# Editing a minibinder against an Rrf2 family regulator

Our target is a bacterial Rrf2 family transcriptional regulator.

Target sequence: MLSLKGDKMQISSQTEYALRALAALALAEHEKPLSISEICKTQKLPPKYIEQIFRKLKKTGLVISIHGSKGGYKLGKDISEISLRDIMASLGENFGSSVCKSNTNYCIGLPCIYESLWDEIGKHLNSYFDSIKLDYIISKY

Starting binder: HIDYSKIREEDIEKLIKLLDELEKKGKIPKSLAKALKLMLKFLLKNKKIKNKEFFEHINQIYQFIKKIKKLN

Here is the predicted structure of the unmutated complex.
Amino acid sequence: MLSLKGDKMQISSQTEYALRALAALALAEHEKPLSISEICKTQKLPPKYIEQIFRKLKKTGLVISIHGSKGGYKLGKDISEISLRDIMASLGENFGSSVCKSNTNYCIGLPCIYESLWDEIGKHLNSYFDSIKLDYIISKY
Amino acid sequence: HIDYSKIREEDIEKLIKLLDELEKKGKIPKSLAKALKLMLKFLLKNKKIKNKEFFEHINQIYQFIKKIKKLN
């Protein structure tokens, strides 16, 4: 059983649950499809929440469903091609200028003087998380 | 000139604390603060691989914090 808790890394609950579920798929014997029930049992994850997460991951192709009595889910890409950025984006986590579009107190005029600052740091965040692949993450757990 | 070859774990932890403080004061958006703290935590976990990219990421976050403090 893989666990991301207690390893000195604090990530969002949604992203952490997604990573643990994807790791279960990656480590499945002969890349066998796993049901949500199997994943949640072995990883001790809340099934209803994982169903919601997998719906999002399926939309972006990070997982695929396999039909039939021996069906379930498999990874949709090689673990060397799935980045933390891909997972975050699939889950709706955004950085950069979209912050100002949420009509927050951080927009102080026209044009928003903070917008270029958010965009600049957001680009660095996206580039960094895109460089962190699932195979690397799994190797640390 | 900052000698980034000597960045310590406690320096990274200080940046995380500064981001926490800025977030609590409403000076930066929650989503950005969370992401920047996560990036620093990944960098902490990989601190033994101190290449040019590692130090550039730390410097980028440090400069961002300085800009936010200067504007406020």

Everything here is computed rather than measured: the structures are predictions, and each edit's effect is inferred from the modelled interface.

## K67R/L71R

K67R/L71R leaves the binder's predicted hold looser than that of the reference, our best design so far, which for now is the starting one. In the binder's third helix, Arg67 keeps lysine's contact with target Leu117 and its salt bridge to target Glu120. In the loop beyond, Arg71 rests on target Tyr114, as leucine did. These contacts don't explain the decline, and we keep the reference.

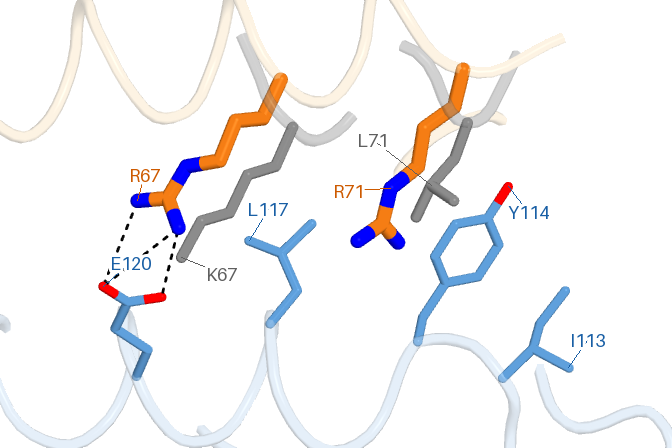
K67R/L71R near target Tyr114, Leu117 and Glu120, with old side chains in gray, new ones in orange and target residues in blue. Each close-up shows one of several predicted models, with close polar atoms joined by dashes; the text follows the consensus of the predictions, so the two can differ.

## M39I/K45W

If we give the binder M39I/K45W, it will likely bind far worse, and the model cannot place it reliably. In the reference's second helix, Met39 lies against target Leu125, Tyr128 and Phe129, while Lys45 touches target Met9 and hydrogen-bonds to target Tyr141. Branched isoleucine may fit poorly where flexible methionine sat, or tryptophan may be too bulky. We keep neither.

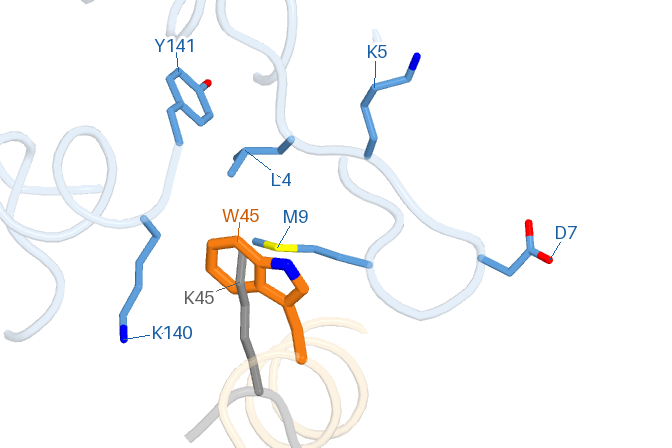
K45W near target Met9, Lys140 and Tyr141.

## I28M/P29G

With the reference as our baseline, I28M/P29G sharply lowers predicted affinity, leaving no dependable binding geometry. Both original residues, in the loop before the binder's second helix, touch target Trp118, and Pro29 also meets target Val99 and Tyr106. Glycine gives up proline's ring and rigidity, which could unsettle this loop, though methionine may contribute too.

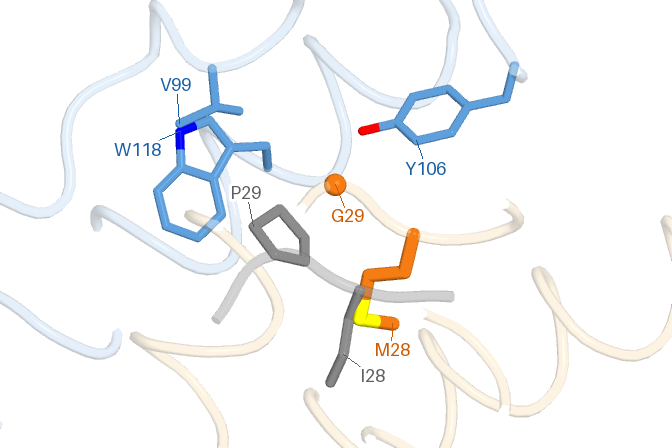
I28M/P29G near target Val99, Tyr106 and Trp118.

## S31V/L71E

Against the reference, the S31V/L71E variant is probably a much weaker binder, and its placement is uncertain. Binder Ser31, early in the second helix, only grazes target Asn94, Phe95 and Val99, while binder Leu71 leans on target Tyr114. Both variants that put a charge at 71 fare worse, which hints at a nonpolar preference, but each carries another edit.

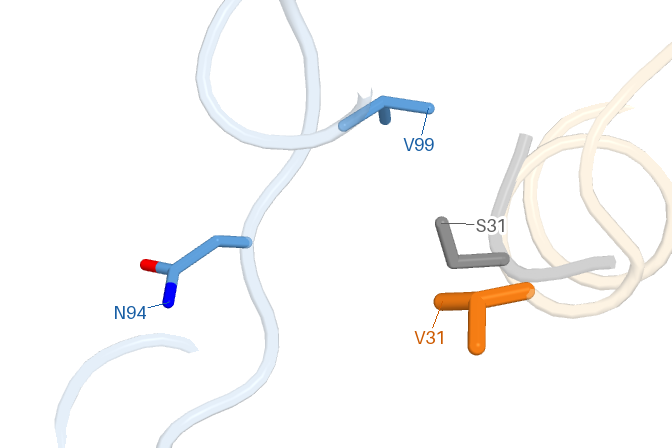
S31V near target Asn94 and Val99, with the variant overlaid on the reference pose.

## K45E/F64Y

K45E/F64Y tightens the predicted hold relative to the reference. In the binder's third helix, Phe64 lay against target Leu117, Trp118 and Ile121. The binder now shifts, and Tyr64 meets target Glu120, Ile121 and His124, hydrogen-bonding to that histidine. Tyrosine plausibly suits this spot because it offers a ring for packing and a hydroxyl for a polar neighbor.

Binder Glu45 gives up lysine's contacts with target Met9 and Tyr141, and only brushes target Leu2 and Lys140. Elsewhere, binder Ile16 reaches target Met9, while binder Gln60 loses its hydrogen bond to target His124 and binder Lys67 its salt bridge. We cannot divide the credit, and both edits enter the new reference.

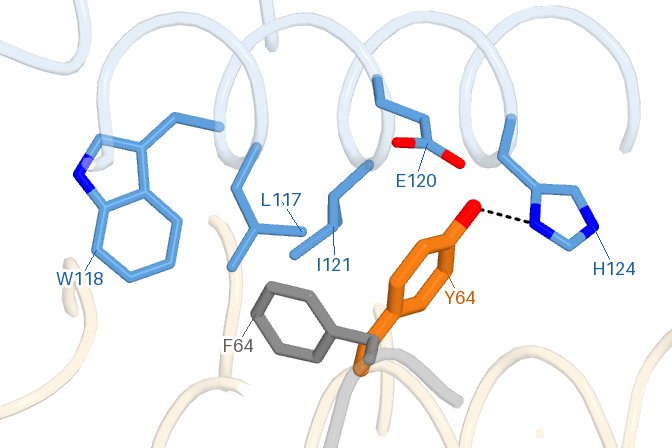
F64Y among target Leu117, Trp118, Glu120, Ile121 and His124.

## L36R/L43A

Give the binder L36R/L43A and it will likely bind much worse than the reference; no convincing complex emerges. Along the binder's second helix, Leu36 covers target Ile121 and Leu125, and Leu43 touches target Tyr128. Arginine brings charge to a greasy patch and alanine shortens the reach, so either could undermine the packing.

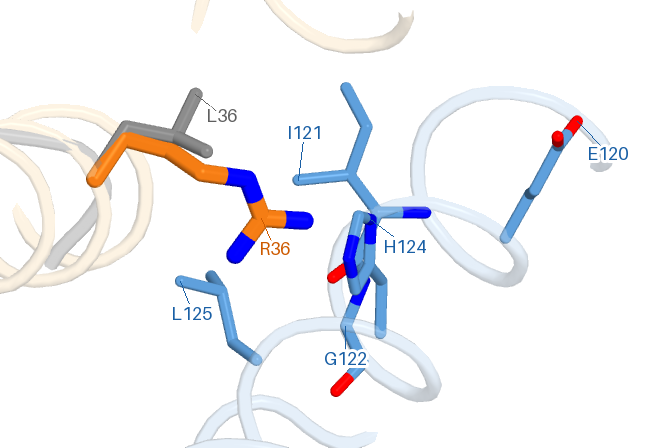
L36R near target Ile121 and Leu125, overlaid on the reference pose.

## P29W/M39I

Taking the reference as baseline, P29W/M39I greatly lowers predicted affinity, and the binder's position becomes unclear. Binder Pro29 nestles against target Val99, Tyr106 and Trp118, where tryptophan may be too large. But isoleucine again replaces binder Met39, which in this reference also touches target His124, so we cannot single out the loop.

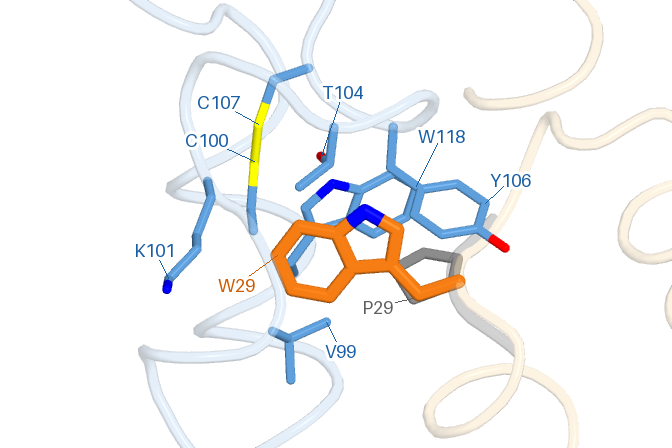
P29W near target Val99, Tyr106 and Trp118, overlaid on the reference pose.

## E13K/F42K

Compared with the reference, E13K/F42K is probably a far weaker binder, with no trustworthy arrangement on the target. Glu13, in the binder's first helix, hardly reaches target Leu4. Phe42, in its second, sits against target Leu84, Tyr128 and Ile132. Trading that ring for a charge in hydrophobic surroundings seems the likelier cause.

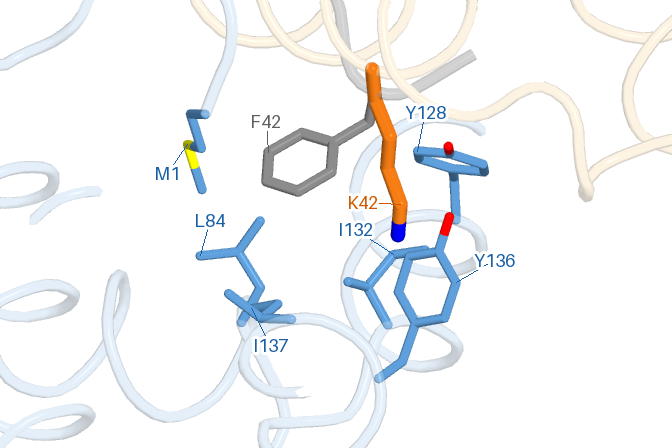
F42K near target Leu84, Tyr128 and Ile132, overlaid on the reference pose.

## I28T/E45N

I28T/E45N leaves the predicted hold far looser than the reference's, and the model settles on no clear fit. Threonine is smaller and more polar than binder Ile28, so it may cover target Trp118 less well. Binder Glu45 has only glancing contacts, though losing its charge near target Lys140 could also matter.

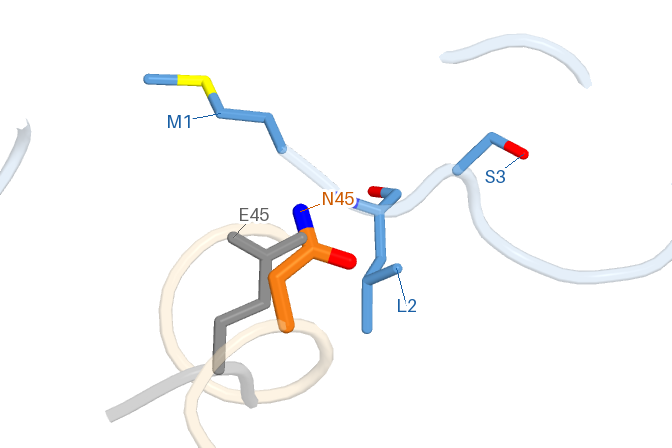
E45N near target Met1, Leu2 and Ser3, overlaid on the reference pose.

## M39Q/E45S

With M39Q/E45S, the binder will likely bind far worse than the reference, and its docking is unresolved. Glutamine is about as long as binder Met39, but presents a polar amide to target Leu125, Tyr128 and Phe129. That suggests length alone is not enough, although serine at the binder's peripheral position 45 clouds the comparison.

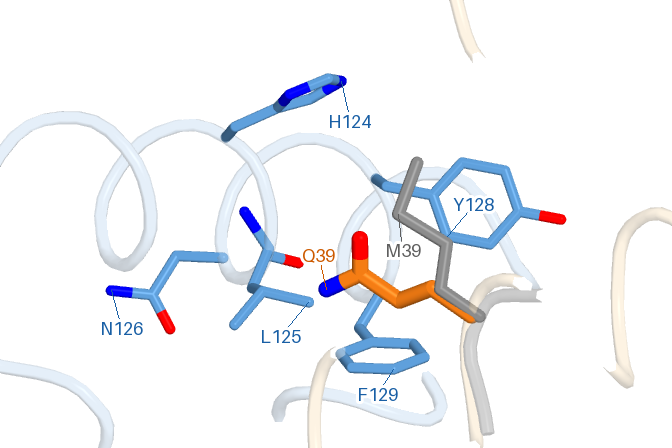
M39Q near target His124, Leu125, Tyr128 and Phe129, overlaid on the reference pose.

## N46Y/H57S

From the reference baseline, N46Y/H57S cuts predicted affinity steeply and yields no reliable complex. Asn46, in the binder's second helix, hydrogen-bonds to target Tyr136. His57, in its third, hydrogen-bonds to target His124 and rests on target Tyr128. Tyrosine may be too long, and serine too short, to preserve those interactions.

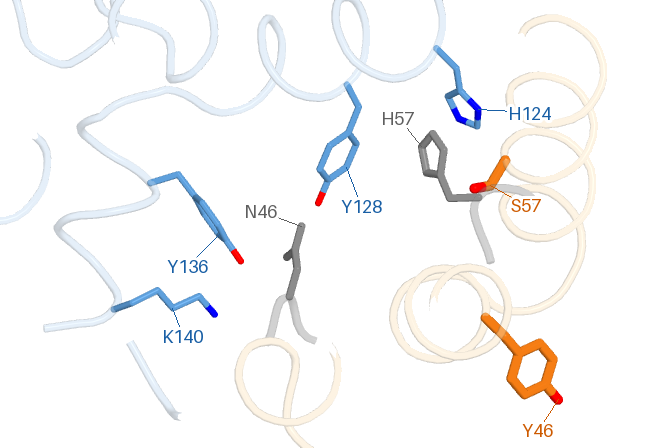
N46Y/H57S near target His124, Tyr128 and Tyr136, overlaid on the reference pose.

## A35G/K41E

Versus the reference, the A35G/K41E variant is probably the stronger binder. Both edits lie in the binder's second helix. Ala35 rested on target Phe95 and Leu125, which glycine only skims. Lys41 touched target Met9 and Ile11, whereas Glu41 lies against target Lys8 and Gln10. A negative charge may suit the neighboring lysine, though no salt bridge appears.

Binder Lys37 and Leu38 also gain contact with target Gln10, and binder Phe42 with target Phe129, while binder Ile16 leaves target Met9. Perhaps removing alanine's methyl lets the helix settle differently. Neither edit is tested alone, and we carry both forward as the reference.

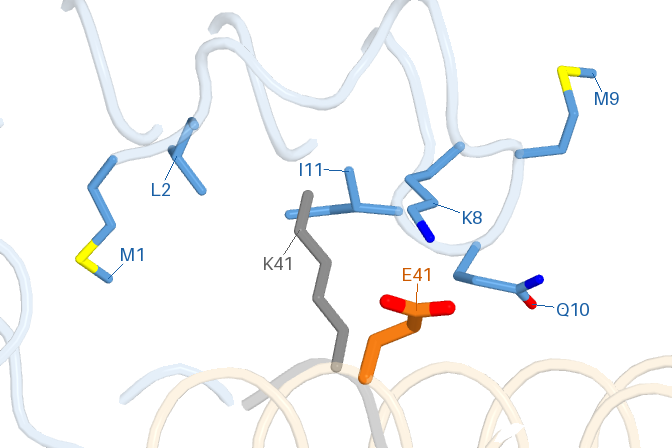
K41E near target Lys8, Met9, Gln10 and Ile11.

## M39E/Q60A

M39E/Q60A greatly loosens the predicted hold compared with the reference, and leaves the binding mode in doubt. Binder Met39 now sits against target His124, Leu125 and Tyr128, where burying a carboxylate could be costly. In the binder's third helix, alanine also removes the reach that let Gln60 touch target His124.

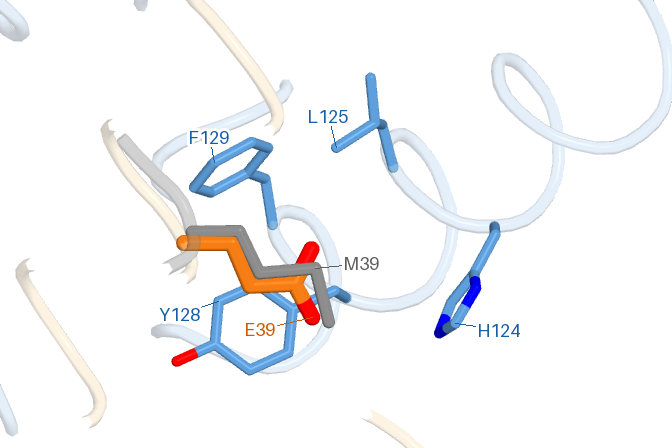
M39E near target His124, Leu125, Tyr128 and Phe129, overlaid on the reference pose.

## L32M/M39Y

If the binder takes L32M/M39Y, it will likely bind much worse than the reference. This time we have a shifted complex to inspect. Leu32, in the binder's second helix, touched target Phe95, Trp118 and Ile121; methionine keeps only Trp118. Binder Tyr39 retains target His124 and Leu125 but swaps Tyr128 for Ile121.

Binder Ile28 and Pro29 both come off target Trp118, and binder Leu36 moves there from target Ile121. The larger ring may push the helix out of register, and new contacts, such as binder Leu38 with target Phe95, apparently do not compensate.

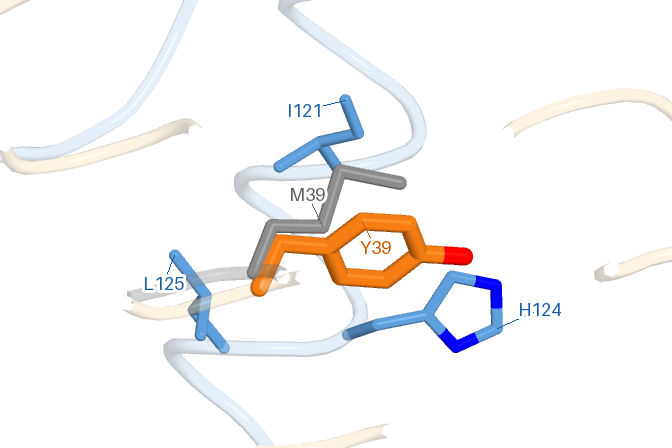
M39Y near target Ile121, His124 and Leu125, with the reference binder overlaid on the new pose.

## F42A/Y64P

Relative to the reference, F42A/Y64P lowers predicted affinity drastically, with no credible placement. Alanine removes the binder ring that meets target Leu84, Tyr128, Phe129 and Ile132. Proline removes the one that meets target Leu117, Glu120, Ile121 and His124, and may kink the binder's third helix. Either could account for the loss.

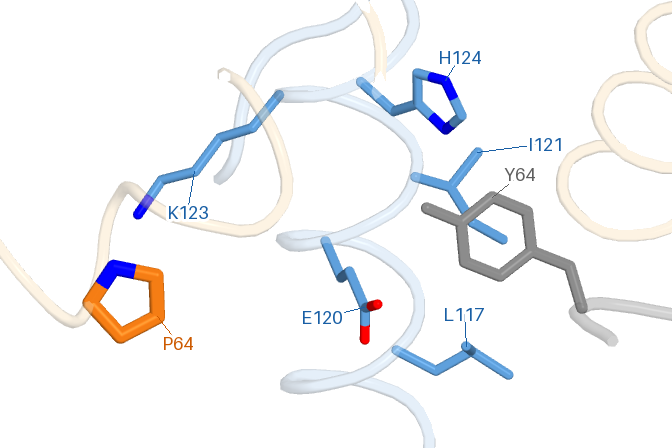
Y64P near target Leu117, Glu120, Ile121 and His124, overlaid on the reference pose.

## M39W/Y64K

Next to the reference, M39W/Y64K is probably a far weaker binder, and the model is unsure where it sits. Tryptophan may crowd binder Met39's place beside target Leu125 and Tyr128. Lysine lacks binder Tyr64's ring and hydroxyl, and any attraction to target Glu120 seems insufficient to rescue the pair. The reference stands.

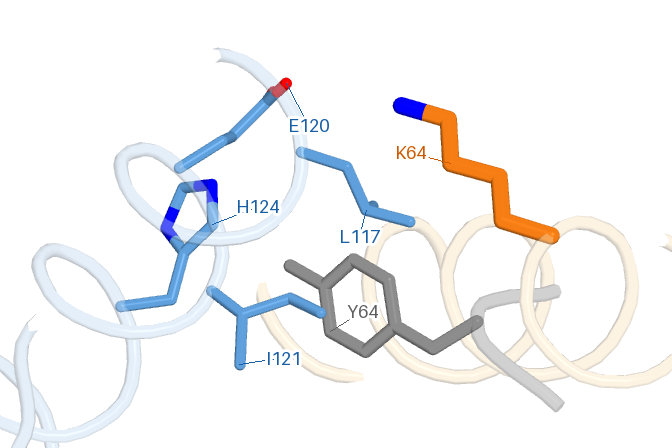
Y64K near target Leu117, Glu120, Ile121 and His124.

## What this target wants

Our best design combines A35G/K41E/K45E/F64Y. It is predicted to bind far better than the start, and its modelled interface is confident.

Final binder: HIDYSKIREEDIEKLIKLLDELEKKGKIPKSLAKGLKLMLEFLLENKKIKNKEFFEHINQIYQYIKKIKKLN

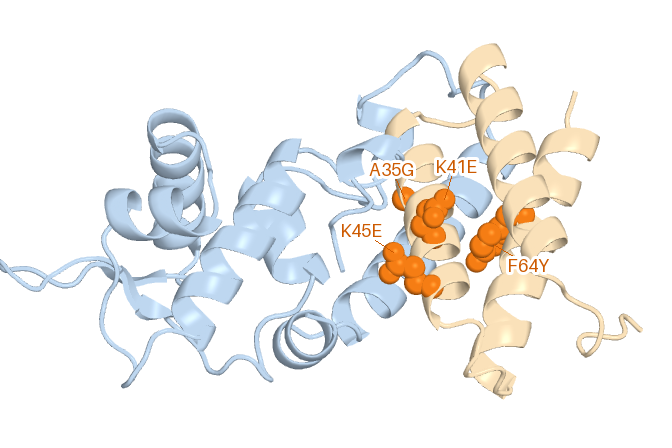
The final complex, with the target pale blue, the binder pale orange and side chains that differ from the start as orange spheres.

The predictions favor a hydrophobic face on the binder's second helix, with Leu32, Leu36, Leu38, Met39, Phe42 and Leu43 covering the target surface around Trp118, Ile121, Leu125, Tyr128 and Phe129. Binder position 39 seems to want flexible, nonpolar methionine, since every variant with a branched, polar, charged or aromatic replacement fares far worse. The preceding binder loop does best with Ile28 and Pro29 against target Trp118.

Around that core, the models favor binder Tyr64 and His57 hydrogen-bonding to target His124, binder Asn46 to target Tyr136, and binder Leu71 resting on target Tyr114. The preferred binder also has tiny Gly35 and acidic Glu41 and Glu45, with Glu41 beside target Lys8.

They disfavor charge or extra bulk in the hydrophobic core, loss of the binder's rings at 42 and 64, and proline within its third helix. Because every edit came with a partner, each of these single-position preferences remains an inference.